Designing a minibinder against a DUF3293 protein from Rhodovarius

A tryptophan, set between a proline and a leucine, was the only aromatic residue at the binding site on the target, a DUF3293 domain-containing protein from Rhodovarius. The rest of the site consisted mostly of aliphatic side chains and arginines, spread over strands and loops. All structures and binding effects described here were computed rather than measured, and they may not hold in reality.

Target sequence: MRAWSSRPCRRWPFNKARAFRLSTYEAAGIRVRPGDRIRMRGLFLTAENPGGRRWPAGLNRRRMALLAALLPRPWLPAWSGLGGWREAMFLAPDTRRTRRLARRFGQAAVLLLGPRGARLHWLACSGPHKLASARPCCA

Starting binder sequence: MSEIERLKKEFKEFQREFGELIRAGDRRAADRLARRMKRKVEKAARTGDPEAIQVHEMYQALQSFVQ

In silico complex, binder last:
Amino acid sequence: MRAWSSRPCRRWPFNKARAFRLSTYEAAGIRVRPGDRIRMRGLFLTAENPGGRRWPAGLNRRRMALLAALLPRPWLPAWSGLGGWREAMFLAPDTRRTRRLARRFGQAAVLLLGPRGARLHWLACSGPHKLASARPCCA
Amino acid sequence: MSEIERLKKEFKEFQREFGELIRAGDRRAADRLARRMKRKVEKAARTGDPEAIQVHEMYQALQSFVQ
């Protein structure tokens, strides 16, 4: 079972990890960035662009619909963005099932809202076919 | 403007203002605002309007993520 880490896997492109750190994450009008101290609990995750590559929009929509059907409720539609780029996400309860789904759907990282604030948690380097996030590095 | 369009506009404004208060750590103001909005979304959902029910569900979901 792959663990979550406070640091990105060394196989990840330098610029993609930076994009995660610089992104703003939003649900229900509430904007959060890594490092924010905020009185919220939950997990931001996505099914879009697994393996760190841009996928066709139709495939991304189908993957998001599947993740939405599997996630524990309640969840909120969410987004992340850097510059003019956006990626669809969910804000979901932080449970074992949610964390398993994030791994299953090929997430490089999730944003955890916990007692220590908003922190990125990265999938560890134990999956030979896992790649960095598809987020644009130069947005 | 219809009743549901007004509710959606009010809920959008609530989300923005509530978010600012949560980020600022102003628990009392956030709670006061949330209580006012709760009454409105509950009243609207009781009419059976599917869109009002959806707004109420979104309100409930939002509150579940806030400490």
């Amino acid at each position: 079972m792959r663990a979550w880490s406070s640091r990105p896997c060394r196989r990840w492109p330098f610029n993609k990890a930076r994009a995660f750190r610089l992104s703003t994450y939003e649900a229900a009008g509430i904007r959060v960035r890594p490092g924010d101290r905020i009185r919220m609990r939950g997990l931001f995750l996505t099914a879009e662009n697994p393996g760190g590559r841009r996928w066709p929009a139709g495939l991304n929509r189908r993957r998001m619909a599947l993740l939405a059907a599997l996630l524990p409720r309640p969840w909120l539609p969410a987004w992340s963005g850097l510059g003019g780029w956006r990626e669809a996400m969910f804000l979901a309860p932080d449970t074992r099932r949610t964390r398993r789904l994030a791994r299953r759907f090929g997430q490089a990282a999730v944003l955890l809202l916990g007692p220590r604030g908003a922190r990125l948690h990265w999938l560890a380097c134990s999956g030979p076919h896992k790649l960095a996030s598809a987020r644009p590095c130069c947005a | 403007m219809s009743e549901i369009e007004r509710l959606k506009k009010e809920f959008k404004e609530f989300q923005r203002e509530f978010g600012e208060l949560i980020r600022a750590g102003d628990r009392r103001a956030a709670d006061r605002l949330a209580r006012r909005m709760k009454r409105k979304v509950e009243k609207a959902a009781r009419t059976g309007d599917p869109e009002a029910i959806q707004v109420h569900e979104m309100y409930q979901a939002l509150q579940s993520f806030v400490q």

The binder had 67 residues in three helices. From helix 1, its Q15 rested on target A28, F18 on target I30, and I22 on target I38 and M40. Binder R23 made a salt bridge with target D36 and a hydrogen bond to the backbone of target R31. From helix 3, A61 lay against target P74 and L76, L62 against target A28 and L76, and F65 among target W75, L76, L91, A92 and P93. The binder's terminal Q67 ran along target R39, M40 and R41.

Each step mutated the incumbent, meaning the best design up to that point, and was compared with it.

Step 1. R23G+R27K+L62A+F65H was far inferior by the score. The variant could not be placed reliably on the target, so only the old contacts offered clues. Glycine removed the binder side chain that had paired with target D36, alanine shortened a hydrophobic contact, and histidine put a polar ring where F65 had met nonpolar neighbors. R27K kept its positive charge. No one mutation could be blamed, and the starting design remained the incumbent.

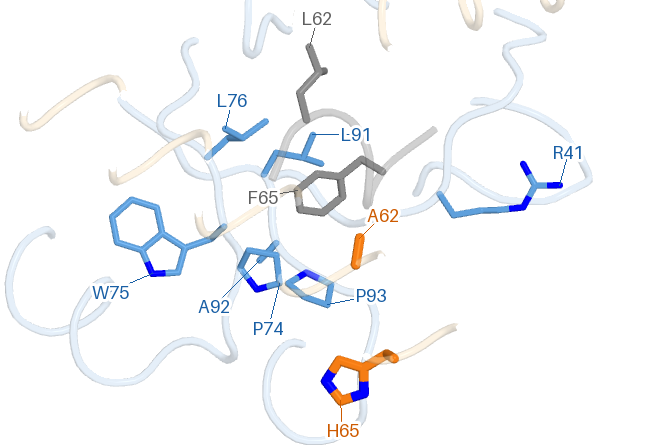
Binder F65H and L62A, laid onto the earlier design's pose, with old side chains in gray, new ones in orange, and target residues including W75, L76 and L91 in blue. Dashes in these pictures mark polar contacts in a single prediction; a bond that most other predictions lack is treated as absent in the text.

Step 2. F65V, on its own, proved far inferior by the score. Valine kept this helix 3 position's main-chain hydrogen bond with target R41 and still touched target L91, but it lost W75, L76, A92 and P93. The short, branched side chain probably could not span the hydrophobic pocket that the phenyl ring had filled.

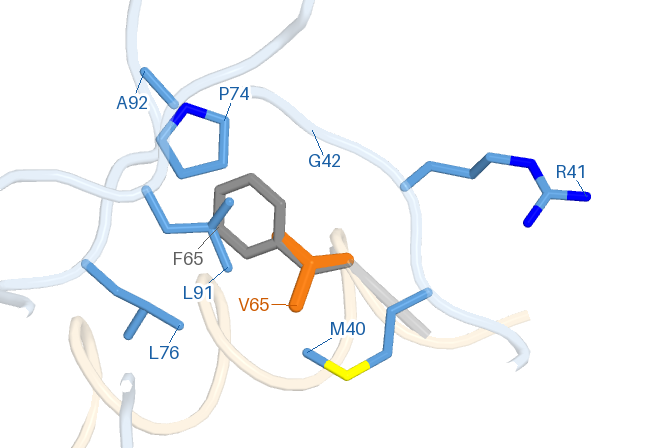
Binder F65V with target R41, L76, L91 and A92.

Step 3. Q15L gave a design that was superior by the score, and it became the incumbent. Both glutamine and leucine rested on target A28 from helix 1, so the partner stayed the same while the chemistry changed. An alanine side chain offers only a methyl group, which plausibly suited leucine better than a polar amide.

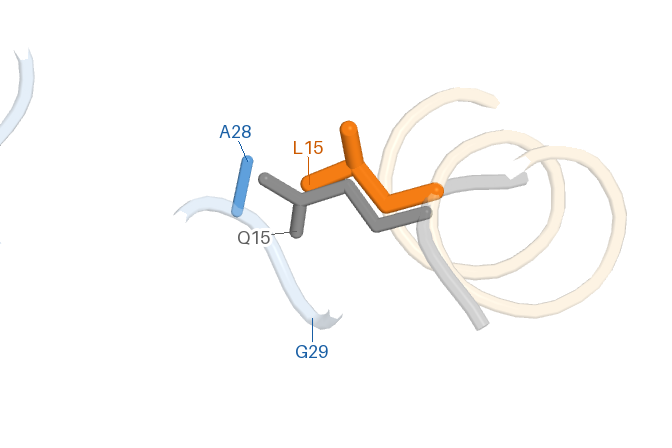
Binder Q15L beside target A28 and G29.

Step 4. R27M+M58T was superior by the score, and both mutations were carried forward. In helix 2, binder R27 had held a positive charge near target R39, whereas methionine packed against that arginine. Trading repulsion for contact was the likelier explanation, since binder position 58 in helix 3 only grazed target L76 before and after. The mutations were not tested separately, however.

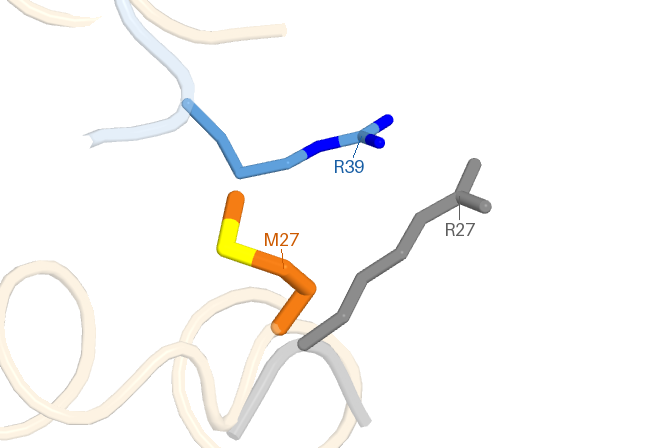
Binder R27M beside target R39.

Step 5. R16Q+D31R left the score about level and was not kept. Binder position 16 in helix 1 had no lasting target contact in either form. In helix 2, the binder's new R31 came near target R39. That pairing of like charges carried no evident cost, so nearby charges alone were an uncertain guide to the outcome.

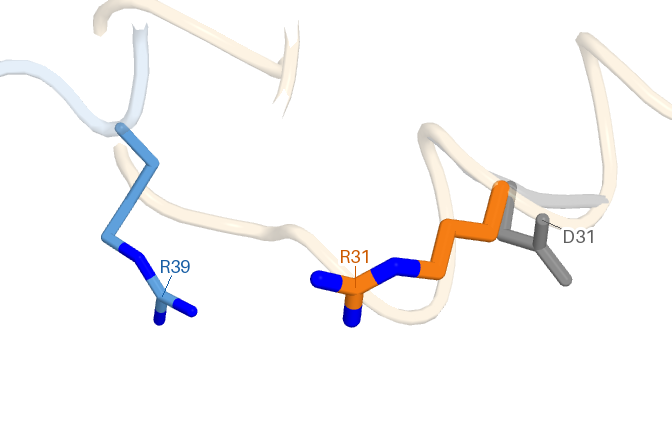
Binder D31R with target R39.

Step 6. With F65W, the design was inferior by the score by a wide margin. Phenylalanine had fitted among target W75, L76, L91, A92 and P93, but the tryptophan variant yielded no dependable bound arrangement. The indole may have been too bulky. Together with step 2, this suggested a pocket with both lower and upper size limits.

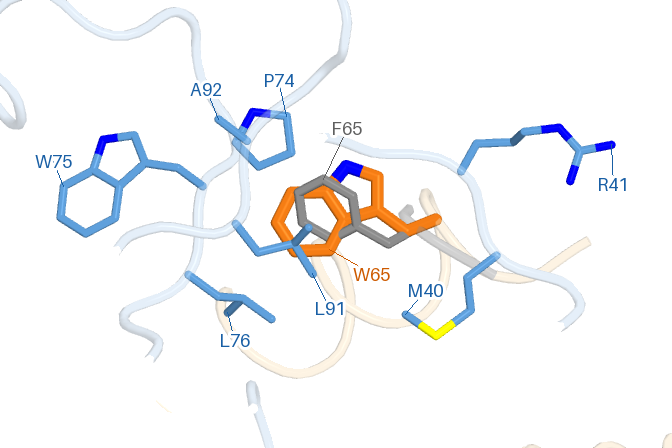
Binder F65W with target P74, W75, L76, L91 and A92.

Step 7. V66I made little difference to the score. In the binder's terminal loop, valine had only brushed target R39 and M40, while the slightly longer isoleucine settled against M40. The closer contact brought no clear gain in predicted binding, and the incumbent kept its valine.

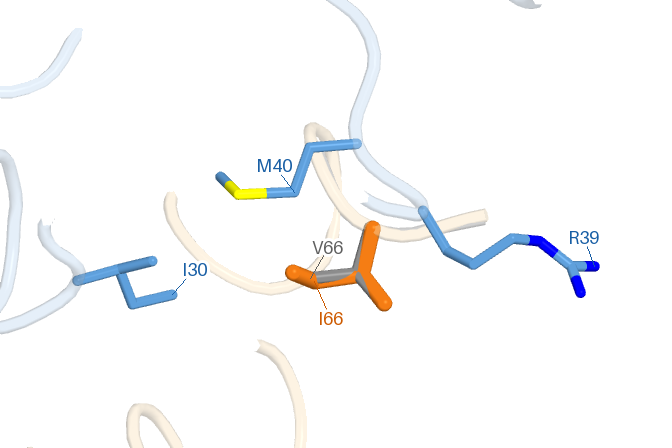
Binder V66I near target I30, R39 and M40.

Step 8. E17A roughly tied with the incumbent and was not adopted. Neither side chain at this helix 1 position engaged the target steadily. Elsewhere, the salt bridge between binder R23 and target D36 disappeared, hinting that this ion pair contributed little to predicted binding.

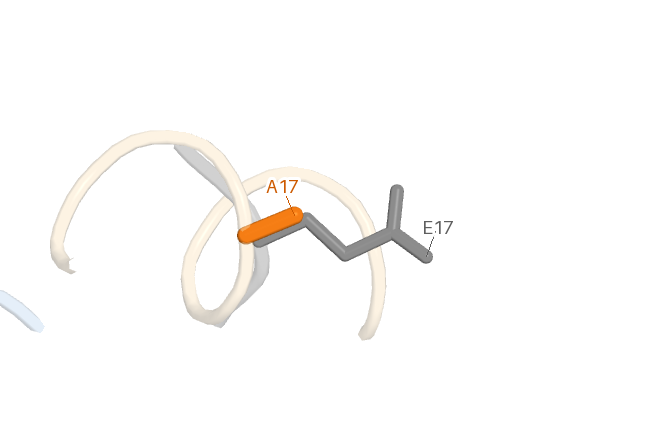
Binder E17A, with no target residue close enough to be drawn.

Step 9. T58V+A61I+F65L+Q67N came out far inferior by the score. Some contacts grew: binder V58 packed against target L76, I61 added target W75, and I22 gained a main-chain hydrogen bond with target R39. However, binder L65 gave up target W75, L76 and A92 while picking up M40, and binder N67 lost M40. Binder F18 and L62 also came away from their partners. Poorer filling of the pocket plausibly outweighed the gains, although the mutations could not be disentangled.

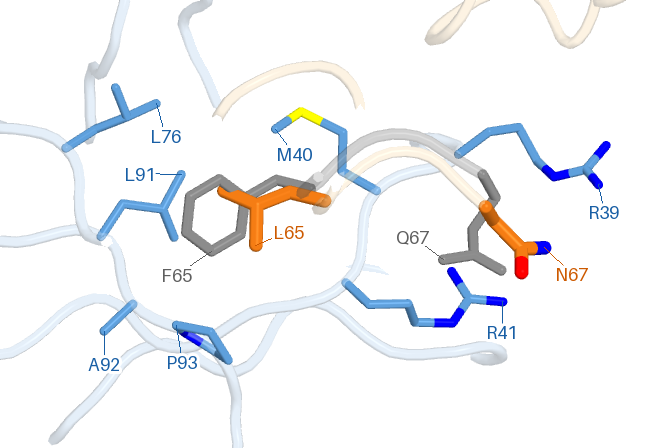
Binder F65L and Q67N with target R39, M40, R41, L76, L91 and P93.

Step 10. By the score, V66Y+Q67W was greatly inferior. The new rings in the binder's tail found partners, with Y66 on target I30 and M40 and W67 extending to target P115. Yet the main-chain hydrogen bond from position 67 to target R39 was gone, and binder I22, L62 and F65 lost target M40, A28 and W75, respectively. The bulky tail may have shifted the rest of the interface.

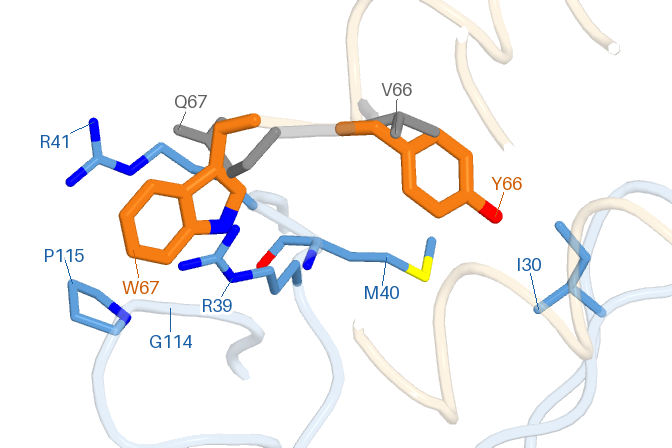
Binder Q67W and V66Y with target I30, R39, M40, R41 and P115.

Step 11. I22Q+Q67R was also far inferior by the score. Binder Q22 stayed on target I38 and hydrogen-bonded to the backbone of target R39, but no longer touched M40. Binder R67 kept its main-chain hydrogen bond, yet likewise lost target M40 and brought a positive charge near target R41. Binder L62 moved from target A28 to I30, and F65 lost target W75. Uncovering the methionine and adding repulsion were both plausible causes.

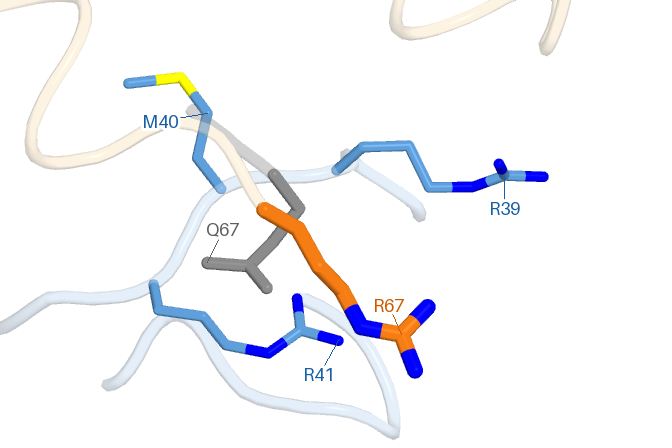
Binder Q67R alongside target R39, M40 and R41.

Step 12. L62Y+F65Y produced a design much inferior by the score. Binder Y62 kept its helix 3 contacts and added target I30, which binder F18 lost. Binder Y65 exchanged target W75 for G42 and formed hydrogen bonds to the backbones of target P74 and L91. The larger ring at 62 may have crowded F18 aside, but this step alone could not separate the tyrosines.

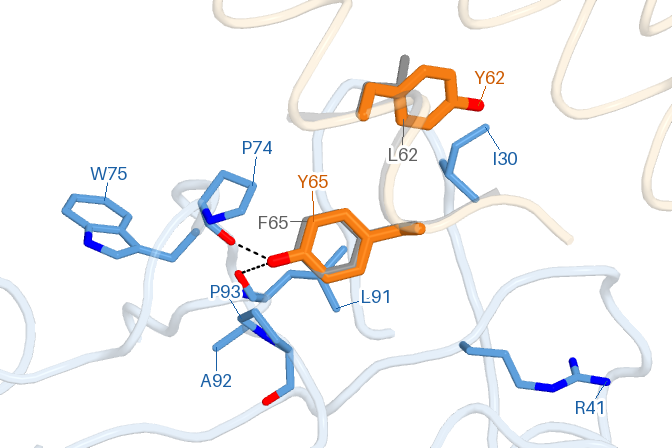
Binder F65Y and L62Y with target I30, P74, W75 and L91.

Step 13. Binder R39K+Q60L scored about the same as the incumbent and was not retained. These positions, in helices 2 and 3, made no persistent target contact before or after, consistent with the flat result.

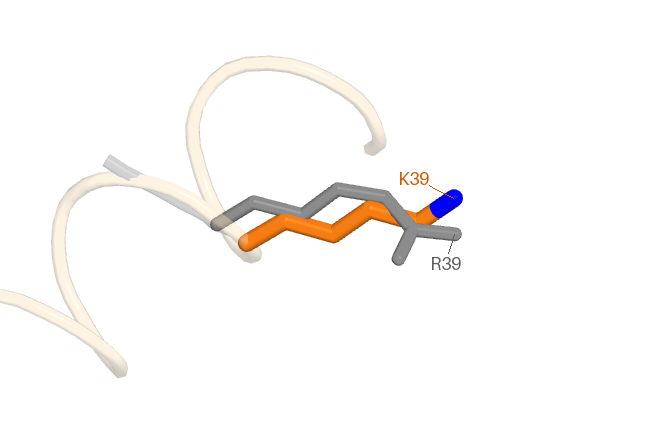
Binder R39K, with no target residue near enough to show.

Step 14. K12R+L15M+Q63M+V66I was neither superior nor inferior by the score, so the incumbent stood. Binder M15 covered target A28 as leucine had, suggesting that another nonpolar side chain could serve there. Binder I66 again leaned on target M40, while positions 12 and 63 remained without stable partners.

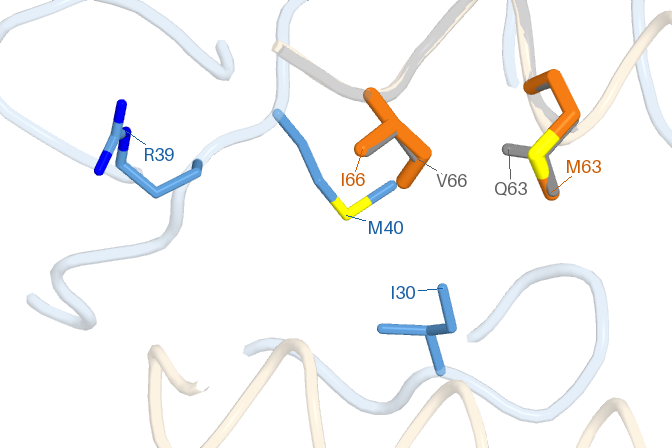
Binder V66I and Q63M with target I30, R39 and M40.

Step 15. After E42D+Q54R, the score was essentially unchanged, and neither mutation was kept. One shortened an acidic side chain in helix 2 and the other added a charge in helix 3, but neither position held on to the target in either form.

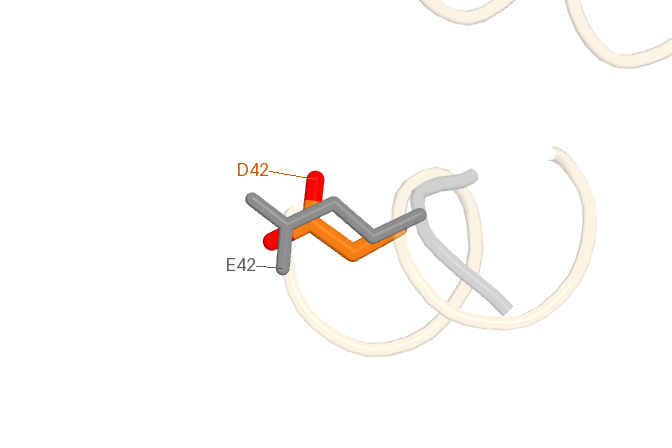
Binder E42D, with no target residue within drawing range.

Step 16. H56Q finished level with the incumbent, which stayed in place. Like the histidine before it, the glutamine in helix 3 had no regular contact with the target.

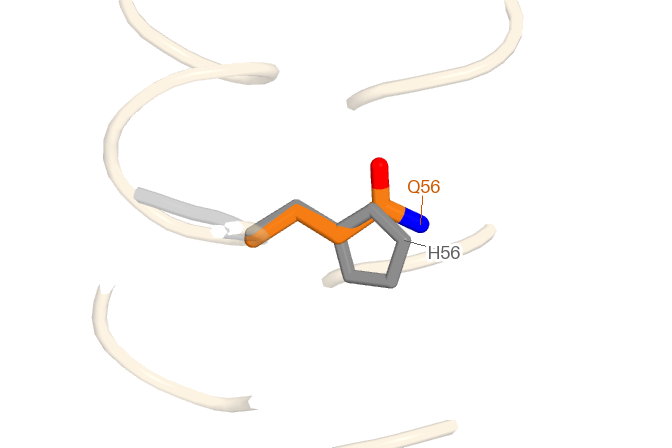
Binder H56Q, with no target residue close enough to appear.

Step 17. F18L+I22L+S64A+F65Y was on a par with the incumbent by the score and was not carried forward. Binder L18 only skimmed target I30, while L22 kept target I38 and M40 and added packing and a main-chain hydrogen bond with R39. Binder A64 sat against target P74, which serine had scarcely reached. Binder Y65 repeated its contacts from step 12. Tyrosine was thus tolerated in this combination, pointing toward L62Y as the earlier problem, although the accompanying mutations might have offset a cost.

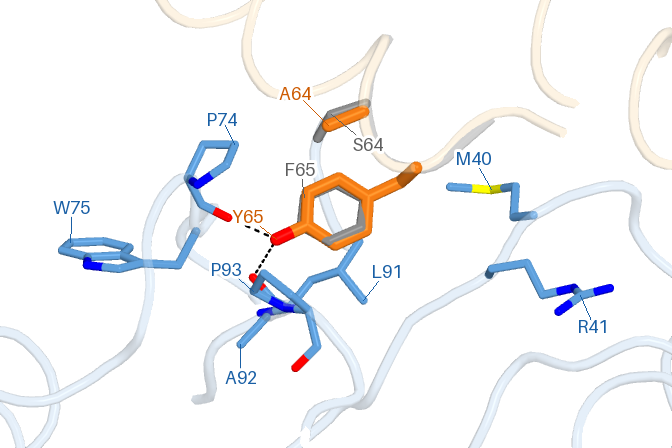
Binder F65Y and S64A with target R41, P74, W75, L91 and P93.

Step 18. F18H+R36K+K38R+V66I was superior by the score, and all four mutations entered the incumbent. Binder H18 gave up the contact that phenylalanine had made with target I30, and binder I22 now reached that residue. Binder I66 lightly touched target I30, R39 and M40, while K36 and R38 in helix 2, like their predecessors, had no steady partners. Binder R23 came near the like-charged target R33. These contacts did not clearly explain the gain, and V66I alone had been neutral.

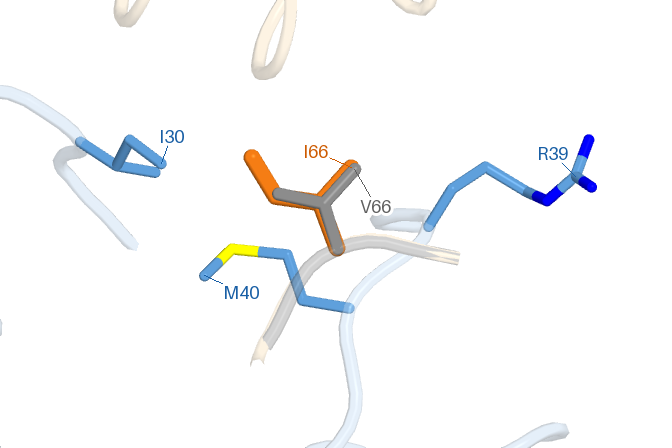
Binder V66I with target I30, R39 and M40.

The design from step 18 was the overall best. It carried Q15L+F18H+R27M+R36K+K38R+M58T+V66I, was far superior to the start by the score, and had a confidently predicted interface.

Final binder sequence: MSEIERLKKEFKEFLREHGELIRAGDMRAADRLARKMRRKVEKAARTGDPEAIQVHETYQALQSFIQ

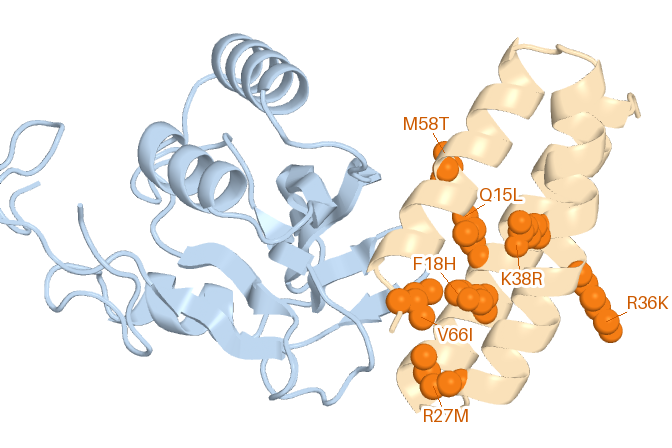
The whole final complex, with the target in pale blue, the binder in pale orange, and side chains that differ from the start as orange spheres.

Against this target, the predictions most clearly favored phenylalanine at binder position 65, with its ring among target W75, L76, L91, A92 and P93 and its backbone paired with target R41. Valine and tryptophan were each strongly disfavored there, and tyrosine was tolerated in one combination. The predictions also favored a nonpolar residue such as leucine at binder position 15, over target A28. With less certainty, they favored methionine over arginine at binder position 27, beside target R39.

Evidence from grouped mutations suggested keeping isoleucine or leucine at binder position 22 against target I38 and M40, leucine at 62 against target A28, and glutamine at 67, with its backbone bonded to target R39. Binder A61 and R23 completed the modelled interface, though neither was tested alone. The predictions argued against bulky aromatics at binder positions 62, 66 and 67, and against combining a polar residue at 22 with a positive charge at 67. Those variants all made new contacts, but apparently at the expense of packing that mattered more.